Scientist: The target is the regulatory protein RecX from Prevotellaceae, possibly a single domain of it: MADNNQYYQWATSRCAQKEYCRSEIAKKLLAKGATPDEVDDTLGRLEAESYIDEARYARAFVNDKFRFDHWGRIKIRYALRQKGVSDFDTDDALALIDDDDYRQALADFIASRRRTTKGDTPYAVNQKIARAAITRGFEPQMVFDALSVE

The starting design is a minibinder of 66 residues: MTREELEALKAELEKAIEIADAGYIQAMDSDSGGGNPKREALVEAYIDLLIELYSEKHRVERKLRQ

Backbone model:
Amino acid sequence: MADNNQYYQWATSRCAQKEYCRSEIAKKLLAKGATPDEVDDTLGRLEAESYIDEARYARAFVNDKFRFDHWGRIKIRYALRQKGVSDFDTDDALALIDDDDYRQALADFIASRRRTTKGDTPYAVNQKIARAAITRGFEPQMVFDALSVE
Amino acid sequence: MTREELEALKAELEKAIEIADAGYIQAMDSDSGGGNPKREALVEAYIDLLIELYSEKHRVERKLRQ
């Protein structure tokens, strides 16, 4: 609608600069004084024209967090859920991570932490490393399997 | 402990780990919004439990190799 055109024009300008999900644009529109109906109308236009796309957002988010922030899948999934991204889009995006690359990322994380982690016993060191890896979002069984092989 | 007792304890730890793993994943997936202190506390409790269970299983496995 013409009366929503300022919100739409503002939003398209933002989407040209970076990838946004629905919830991020919705929050910004609400902060600018848009009503819920104006938010819904603007989001619908943005989606129809592919300025926002939840599946594309999920793929970009997963790639960024895994490759550059070294997050495990559990942390990535939780973060996408907090952004309102569907489980379907999240699962599809996480499936793009190569299994060998994921295992190597965990191994690299463990090796890096082992170089700097101090403790009274080898078991205390491994417990600290395990907590760090799980908190980074790696699956607990995978973490402990990796530590027990060592 | 006898070898038989160690094997039984290992089996019980494996069962507990399976249950704790499922509980941890469910706590992470049951999203009611960011900043829920009860959810955060539950997640931390599962991490603590998993660390303890896996550490105990490792100790049992080490004894079984002696």

How do they meet?

Colleague: The structures and binding effects here are all computational predictions, with no experimental measurement behind them. The binder lays two helices, joined by a loop, against a helical site on RecX. From the first helix, Tyr24, Ile25 and Met28 gather around target Ile74, with Tyr24 also reaching target Pro140 and Met28 target Tyr78. Binder Asp29 forms a salt bridge with target Arg81.

From the second helix, Arg39 hydrogen-bonds to target Tyr78, while Glu44 and Asp48 pair with target Arg131. Binder Ile47, Leu50, Ile51 and Tyr54 cover a patch made of target Gln127, Arg131, Ile134, Pro140, Gln141 and Phe144.

Scientist: Each mutant is made from the best design so far, the incumbent, and compared with it. What does Arg59Glu do?

Colleague: It is predicted to be tolerated, without gain, so the incumbent stays. Neither side chain at this second-helix position keeps a contact with RecX, which may be why reversing the charge matters little.

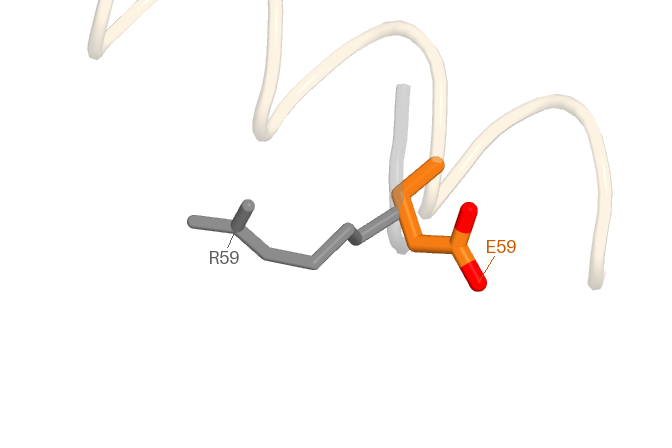
Arg59Glu, old side chain gray and new orange, with no target residue (blue in other close-ups) near enough to draw. Each close-up shows one of several predicted models, with close polar atoms joined by dashes; the text goes by what most predictions agree on, which may be fewer bonds.

Scientist: What about Asp48Val, Leu50Trp and His58Glu together?

Colleague: That mutant comes out far behind in the prediction and cannot be placed reliably on the target. Valine cannot keep the salt bridge to target Arg131, and tryptophan may be too bulky for leucine's place against target Pro140. Binder His58 has no lasting contact to lose, but the blame cannot be divided.

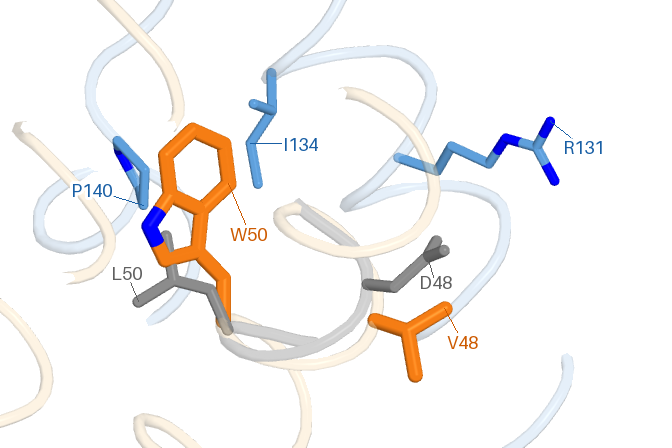
Leu50Trp and Asp48Val with target Arg131, Ile134 and Pro140.

Scientist: And Asp29Glu, Tyr54Ile and Arg62Tyr?

Colleague: Predicted affinity falls, and the binding geometry becomes uncertain. A longer acid may fit target Arg81 poorly, or isoleucine may fail to replace tyrosine against target Gln141 and Phe144. Binder Arg62 starts without a stable contact. None of the three is tested alone.

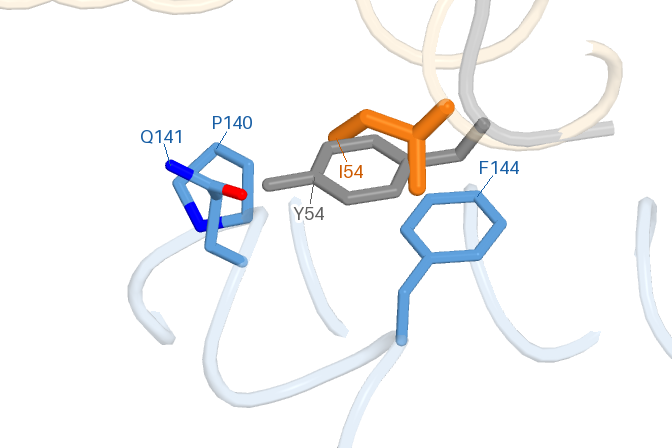
Tyr54Ile with target Pro140, Gln141 and Phe144.

Scientist: How does Met28Ser fare?

Colleague: It is predicted to be damaging. Methionine reaches from the first helix to lie against target Ile74 and Tyr78, whereas the short, polar serine only grazes them. Lost hydrophobic packing is the likely cost.

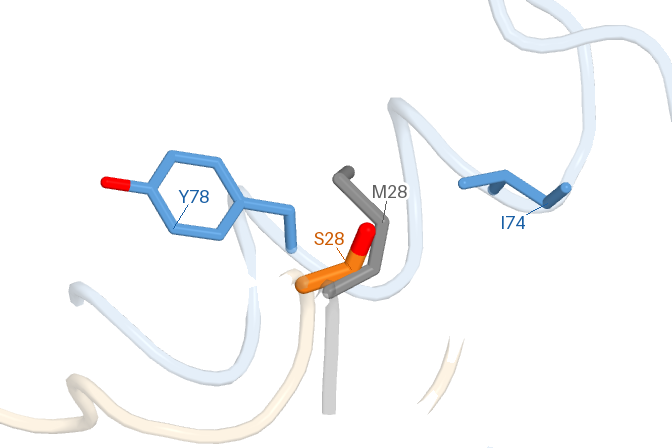
Met28Ser with target Ile74 and Tyr78.

Scientist: What happens with Asp48Ala?

Colleague: Predicted affinity holds steady, and the incumbent remains. The salt bridge to target Arg131 gives way to a faint contact, so it appears dispensable, perhaps because binder Glu44 also pairs with that arginine. Losing this bridge therefore seems insufficient to explain the earlier mutant containing Asp48Val.

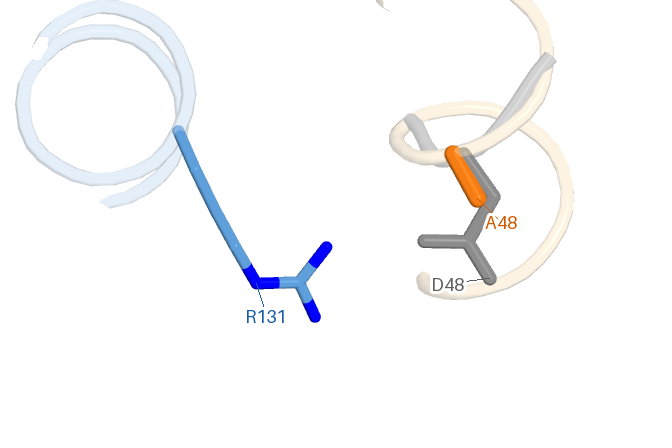
Asp48Ala with target Arg131.

Scientist: And in the loop, Asp31Thr with Gly34Gln?

Colleague: The pair comes out level in the prediction and is not kept. Binder residue 31 skims target Gln82 either way, and residue 34 loses marginal contacts with target Tyr78 and Gln82. These loop positions seem to contribute little.

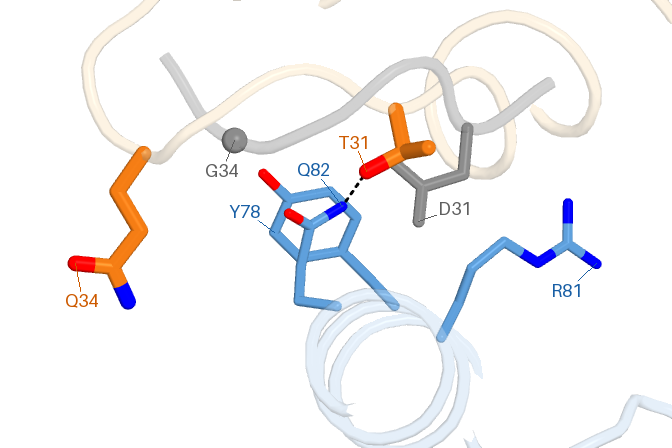
Asp31Thr and Gly34Gln with target Tyr78, Arg81 and Gln82.

Scientist: What of Asp21Glu, Arg39Tyr and Asp48Tyr?

Colleague: They come out behind in the prediction, with no dependable placement from which to read new contacts. The substitutions remove the arginine that hydrogen-bonds to target Tyr78, replace an acid facing target Arg131 with a large ring, and lengthen a side chain at the edge of target Pro140. Any could contribute.

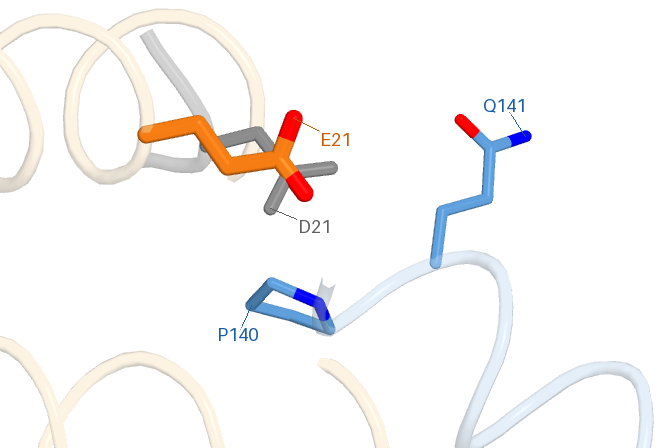
Asp21Glu with target Pro140 and Gln141.

Scientist: What does Tyr54Leu do?

Colleague: Predicted affinity rises, and this mutant becomes the incumbent. Leucine keeps tyrosine's contacts with target Gln141 and Phe144 and adds target Pro140. Elsewhere, binder Ile17 now meets target Gln141, and binder Ile51 reaches target Ile134. A smaller hydrophobic side chain plausibly lets both helices settle more snugly. Isoleucine branches closer to the backbone and might not do the same, though its mutant carries other substitutions that cloud the comparison.

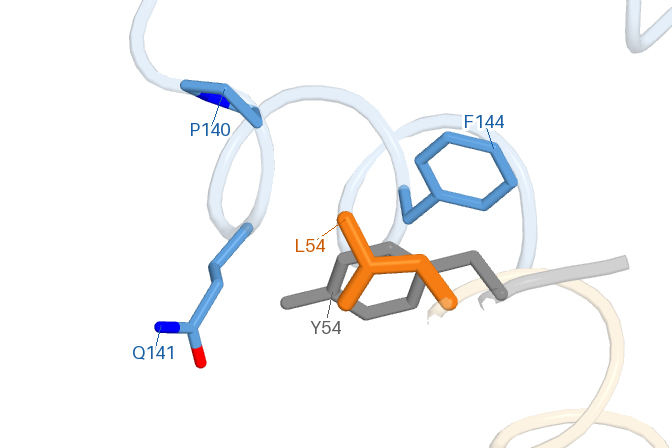
Tyr54Leu with target Pro140, Gln141 and Phe144.

Scientist: How about Ile51Val?

Colleague: It is predicted to be tolerated, but is not adopted. Valine still rests against target Gln127 and Arg131 while losing target Ile134 and Phe144, and the bridge from binder Glu44 to target Arg131 also disappears. The contacts do not explain why those losses cost so little.

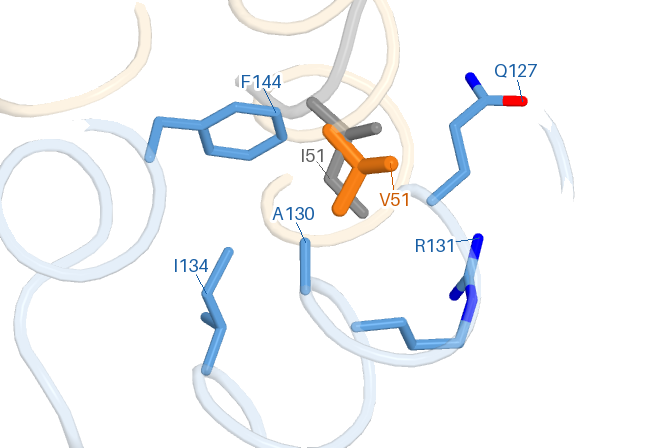
Ile51Val with target Gln127, Ala130, Arg131, Ile134 and Phe144.

Scientist: And Asp21Ile, on the first helix?

Colleague: Predicted affinity falls sharply. Aspartate only brushes target Pro140, and isoleucine holds no contact, yet the effects spread: binder Tyr24 and Leu50 lose target Pro140, and binder Ile51 loses target Ile134. This suggests that Asp21 helps the helices sit as they do, even from the rim of the interface.

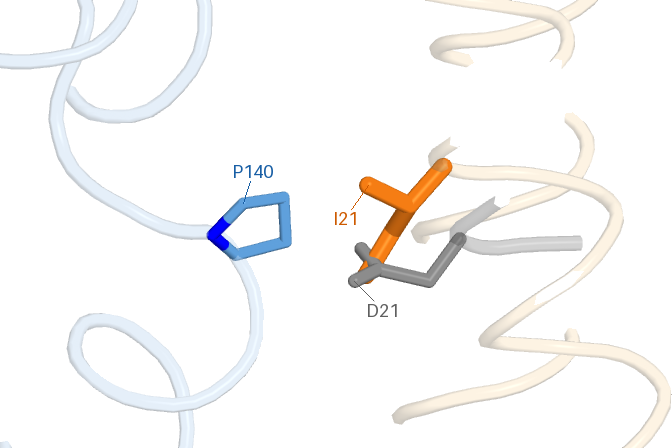
Asp21Ile with target Pro140.

Scientist: What about Asp29Asn, Ser32Thr and Glu52Asp?

Colleague: They tie with the incumbent in the prediction, so it stays. Asparagine still lies against target Arg81, with a hydrogen bond involving the backbone in place of the salt bridge, so a charge seems optional here. Binder residue 32 loses a glancing contact with target Gln82, and residue 52 gains one with target Gln127.

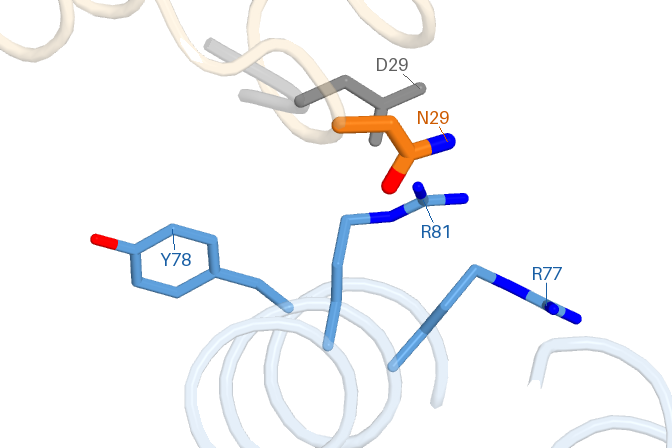
Asp29Asn with target Arg77, Tyr78 and Arg81.

Scientist: How does His58Tyr compare?

Colleague: Predicted affinity is essentially unchanged, and histidine stays. In the incumbent, this residue late in the second helix leans on target Phe144 and Ser148. Tyrosine keeps only the serine contact, so its larger ring appears to offer nothing extra.

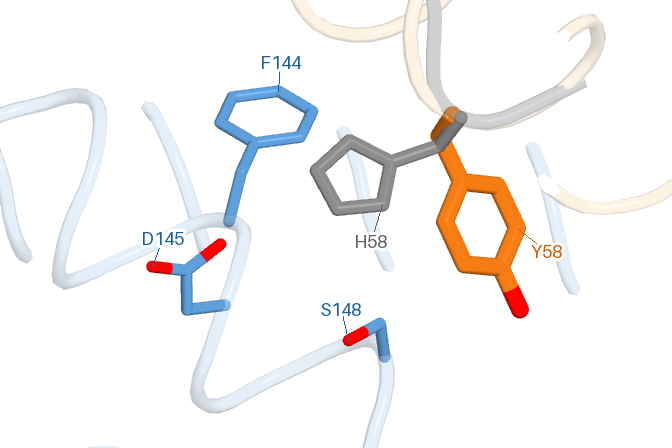
His58Tyr with target Phe144, Asp145 and Ser148.

Scientist: And Asp31Thr, His58Leu and Arg59Glu together?

Colleague: That mutant comes out ahead in the prediction, and all three substitutions carry forward. Binder Leu58 keeps target Ser148 but loses Phe144, residue 59 gives up a faint contact with target Tyr123, and residue 31 stays unengaged. Those contacts do not explain the gain. Leucine favors helices, and the other two substitutions appear in earlier neutral mutants, but on a different background, so the credit stays with the group.

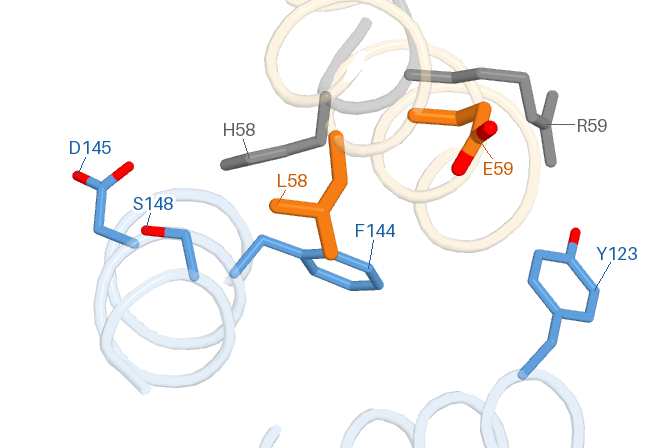
His58Leu and Arg59Glu with target Tyr123, Phe144, Asp145 and Ser148.

Scientist: What do Asp29Ser, Ile51Arg and Ser55Thr do?

Colleague: They are predicted to be severely damaging, and no trustworthy arrangement of the complex emerges. Binder Ile51 sits among target Gln127, Arg131, Ile134 and Phe144, so arginine would bring a long, positive side chain into a partly hydrophobic patch beside another positive charge. That is a plausible cause, but the mutant also removes the acid facing target Arg81 and alters the serine against target Tyr123.

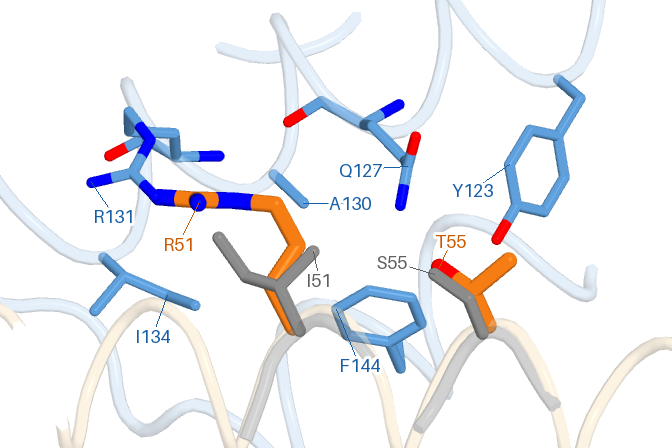
Ile51Arg and Ser55Thr, laid onto the earlier design's pose, with target Tyr123, Gln127, Arg131, Ile134 and Phe144.

Scientist: What about Ser55Gly alone?

Colleague: It comes out behind in the prediction. Serine nestles against target Tyr123, while glycine makes only slight contact with that ring and target Phe144. Both the missing side chain and glycine's tendency to loosen a helix could matter.

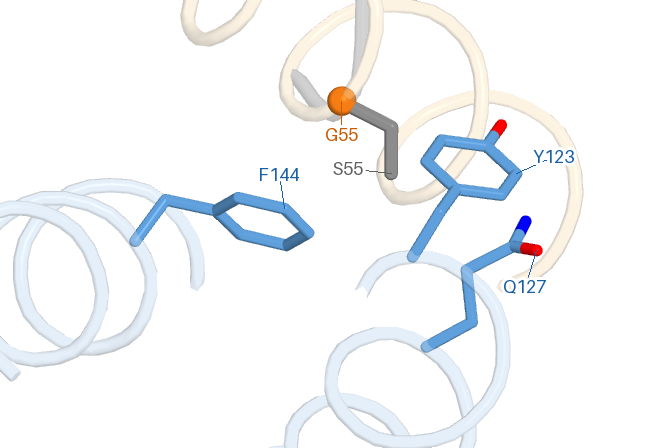
Ser55Gly with target Tyr123, Gln127 and Phe144.

Scientist: And Glu52Asp alone?

Colleague: It is predicted to be neutral and is not retained. Glutamate has no persistent partner on RecX, and aspartate just grazes target Gln127, as fits a peripheral position that keeps its charge.

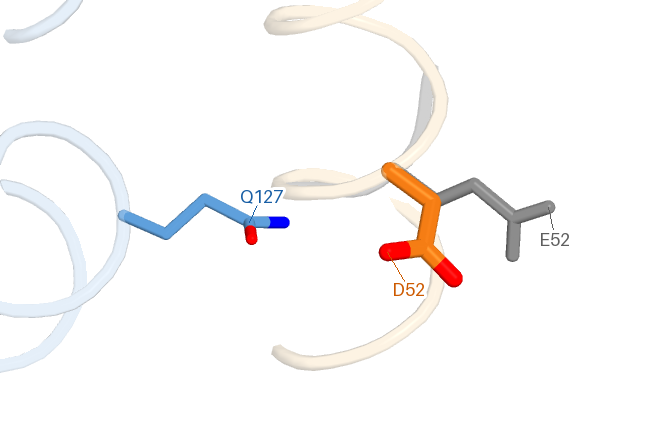
Glu52Asp with target Gln127.

Scientist: How does Arg39Ile with Arg62Lys fare?

Colleague: The pair is predicted to be advantageous and joins the incumbent. Binder Arg39 lies against target Tyr78 and hydrogen-bonds to it, whereas isoleucine holds no target contact, and neither does either residue at binder position 62. The contacts leave the gain unexplained. An effect within the binder is possible, and neither substitution can be credited alone.

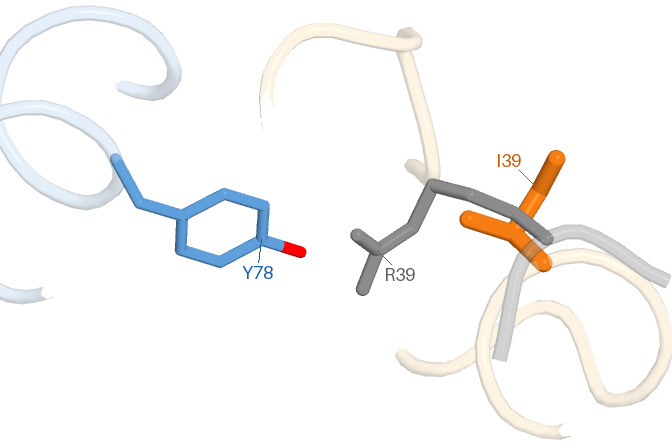
Arg39Ile with target Tyr78.

Scientist: What happens with Leu50Val and Glu59Asn?

Colleague: Predicted affinity falls steeply. Valine still touches target Pro140, but it is shorter than leucine and less suited to a helix. Binder Glu59 rests against target Tyr123 in this incumbent, and asparagine loses that contact. Either change, or both, could be responsible.

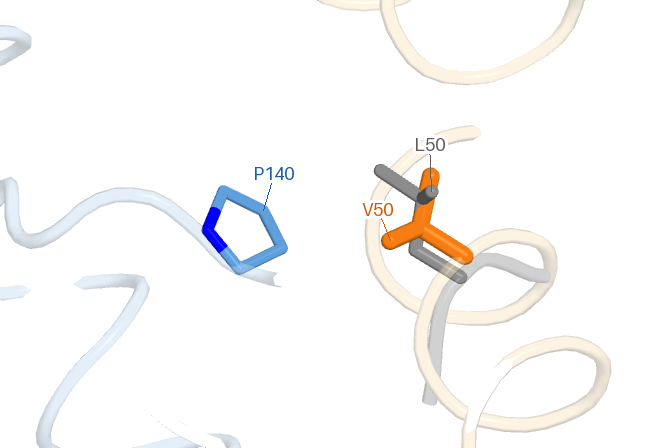
Leu50Val with target Pro140.

Scientist: And Gly35Pro, Lys38Ala and Ser55Gly?

Colleague: This mutant comes out behind in the prediction. Binder positions 35, in the loop, and 38, in the second helix, hold no target contact before or after. Glycine at 55 again weakens the contact with target Tyr123, and the outcome agrees with that substitution alone. A new contact between binder Ser32 and target Arg81 apparently does not compensate.

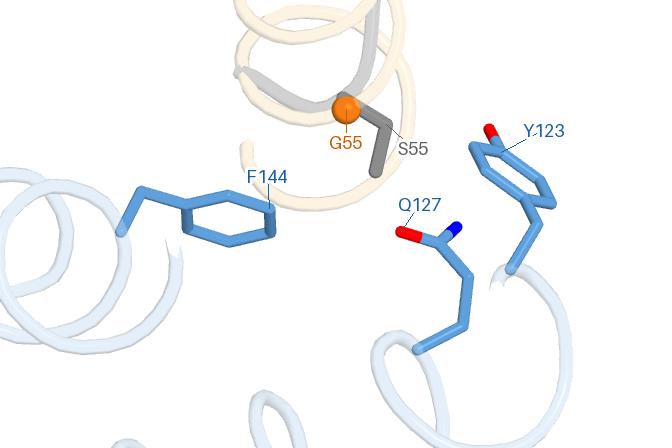
Ser55Gly with target Tyr123, Gln127 and Phe144.

Scientist: Which design is best overall?

Colleague: The one carrying Asp31Thr, Arg39Ile, Tyr54Leu, His58Leu, Arg59Glu and Arg62Lys. It comes out far ahead of the start in the prediction, with a confidently modelled interface: MTREELEALKAELEKAIEIADAGYIQAMDSTSGGGNPKIEALVEAYIDLLIELLSEKLEVEKKLRQ

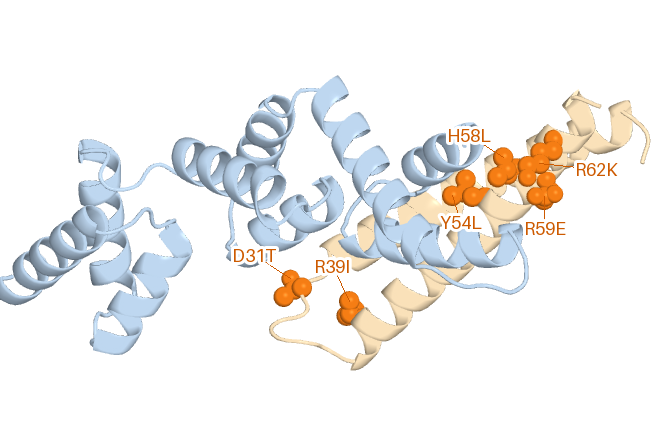
The final complex, target pale blue and binder pale orange, with side chains that differ from the start as orange spheres.

Scientist: So what does this target want from a binder?

Colleague: The predictions favor a closely fitted hydrophobic face across both helices. On the first, binder Tyr24, Ile25 and Met28 cover target Ile74, with long, nonpolar methionine preferred over serine at 28, and binder Ile17 meets target Gln141. On the second, binder Ile47, Leu50, Ile51 and Leu54 cover target Ile134, Pro140 and Phe144. Leucine in place of tyrosine at 54 is the only gain traced to a single substitution, and position 51 accepts isoleucine or valine. Farther along, binder Ser55 and Glu59 meet target Tyr123, and binder Leu58 meets target Ser148.

Binder acids at 29, 44 and 48 complement target Arg81 and Arg131, though each salt bridge is lost in some mutant without a predicted penalty. The predictions argue against glycine at binder position 55 and strongly against isoleucine in place of Asp21. With less certainty, since those mutants carry several substitutions, they also disfavor tryptophan or valine at 50 and arginine at 51.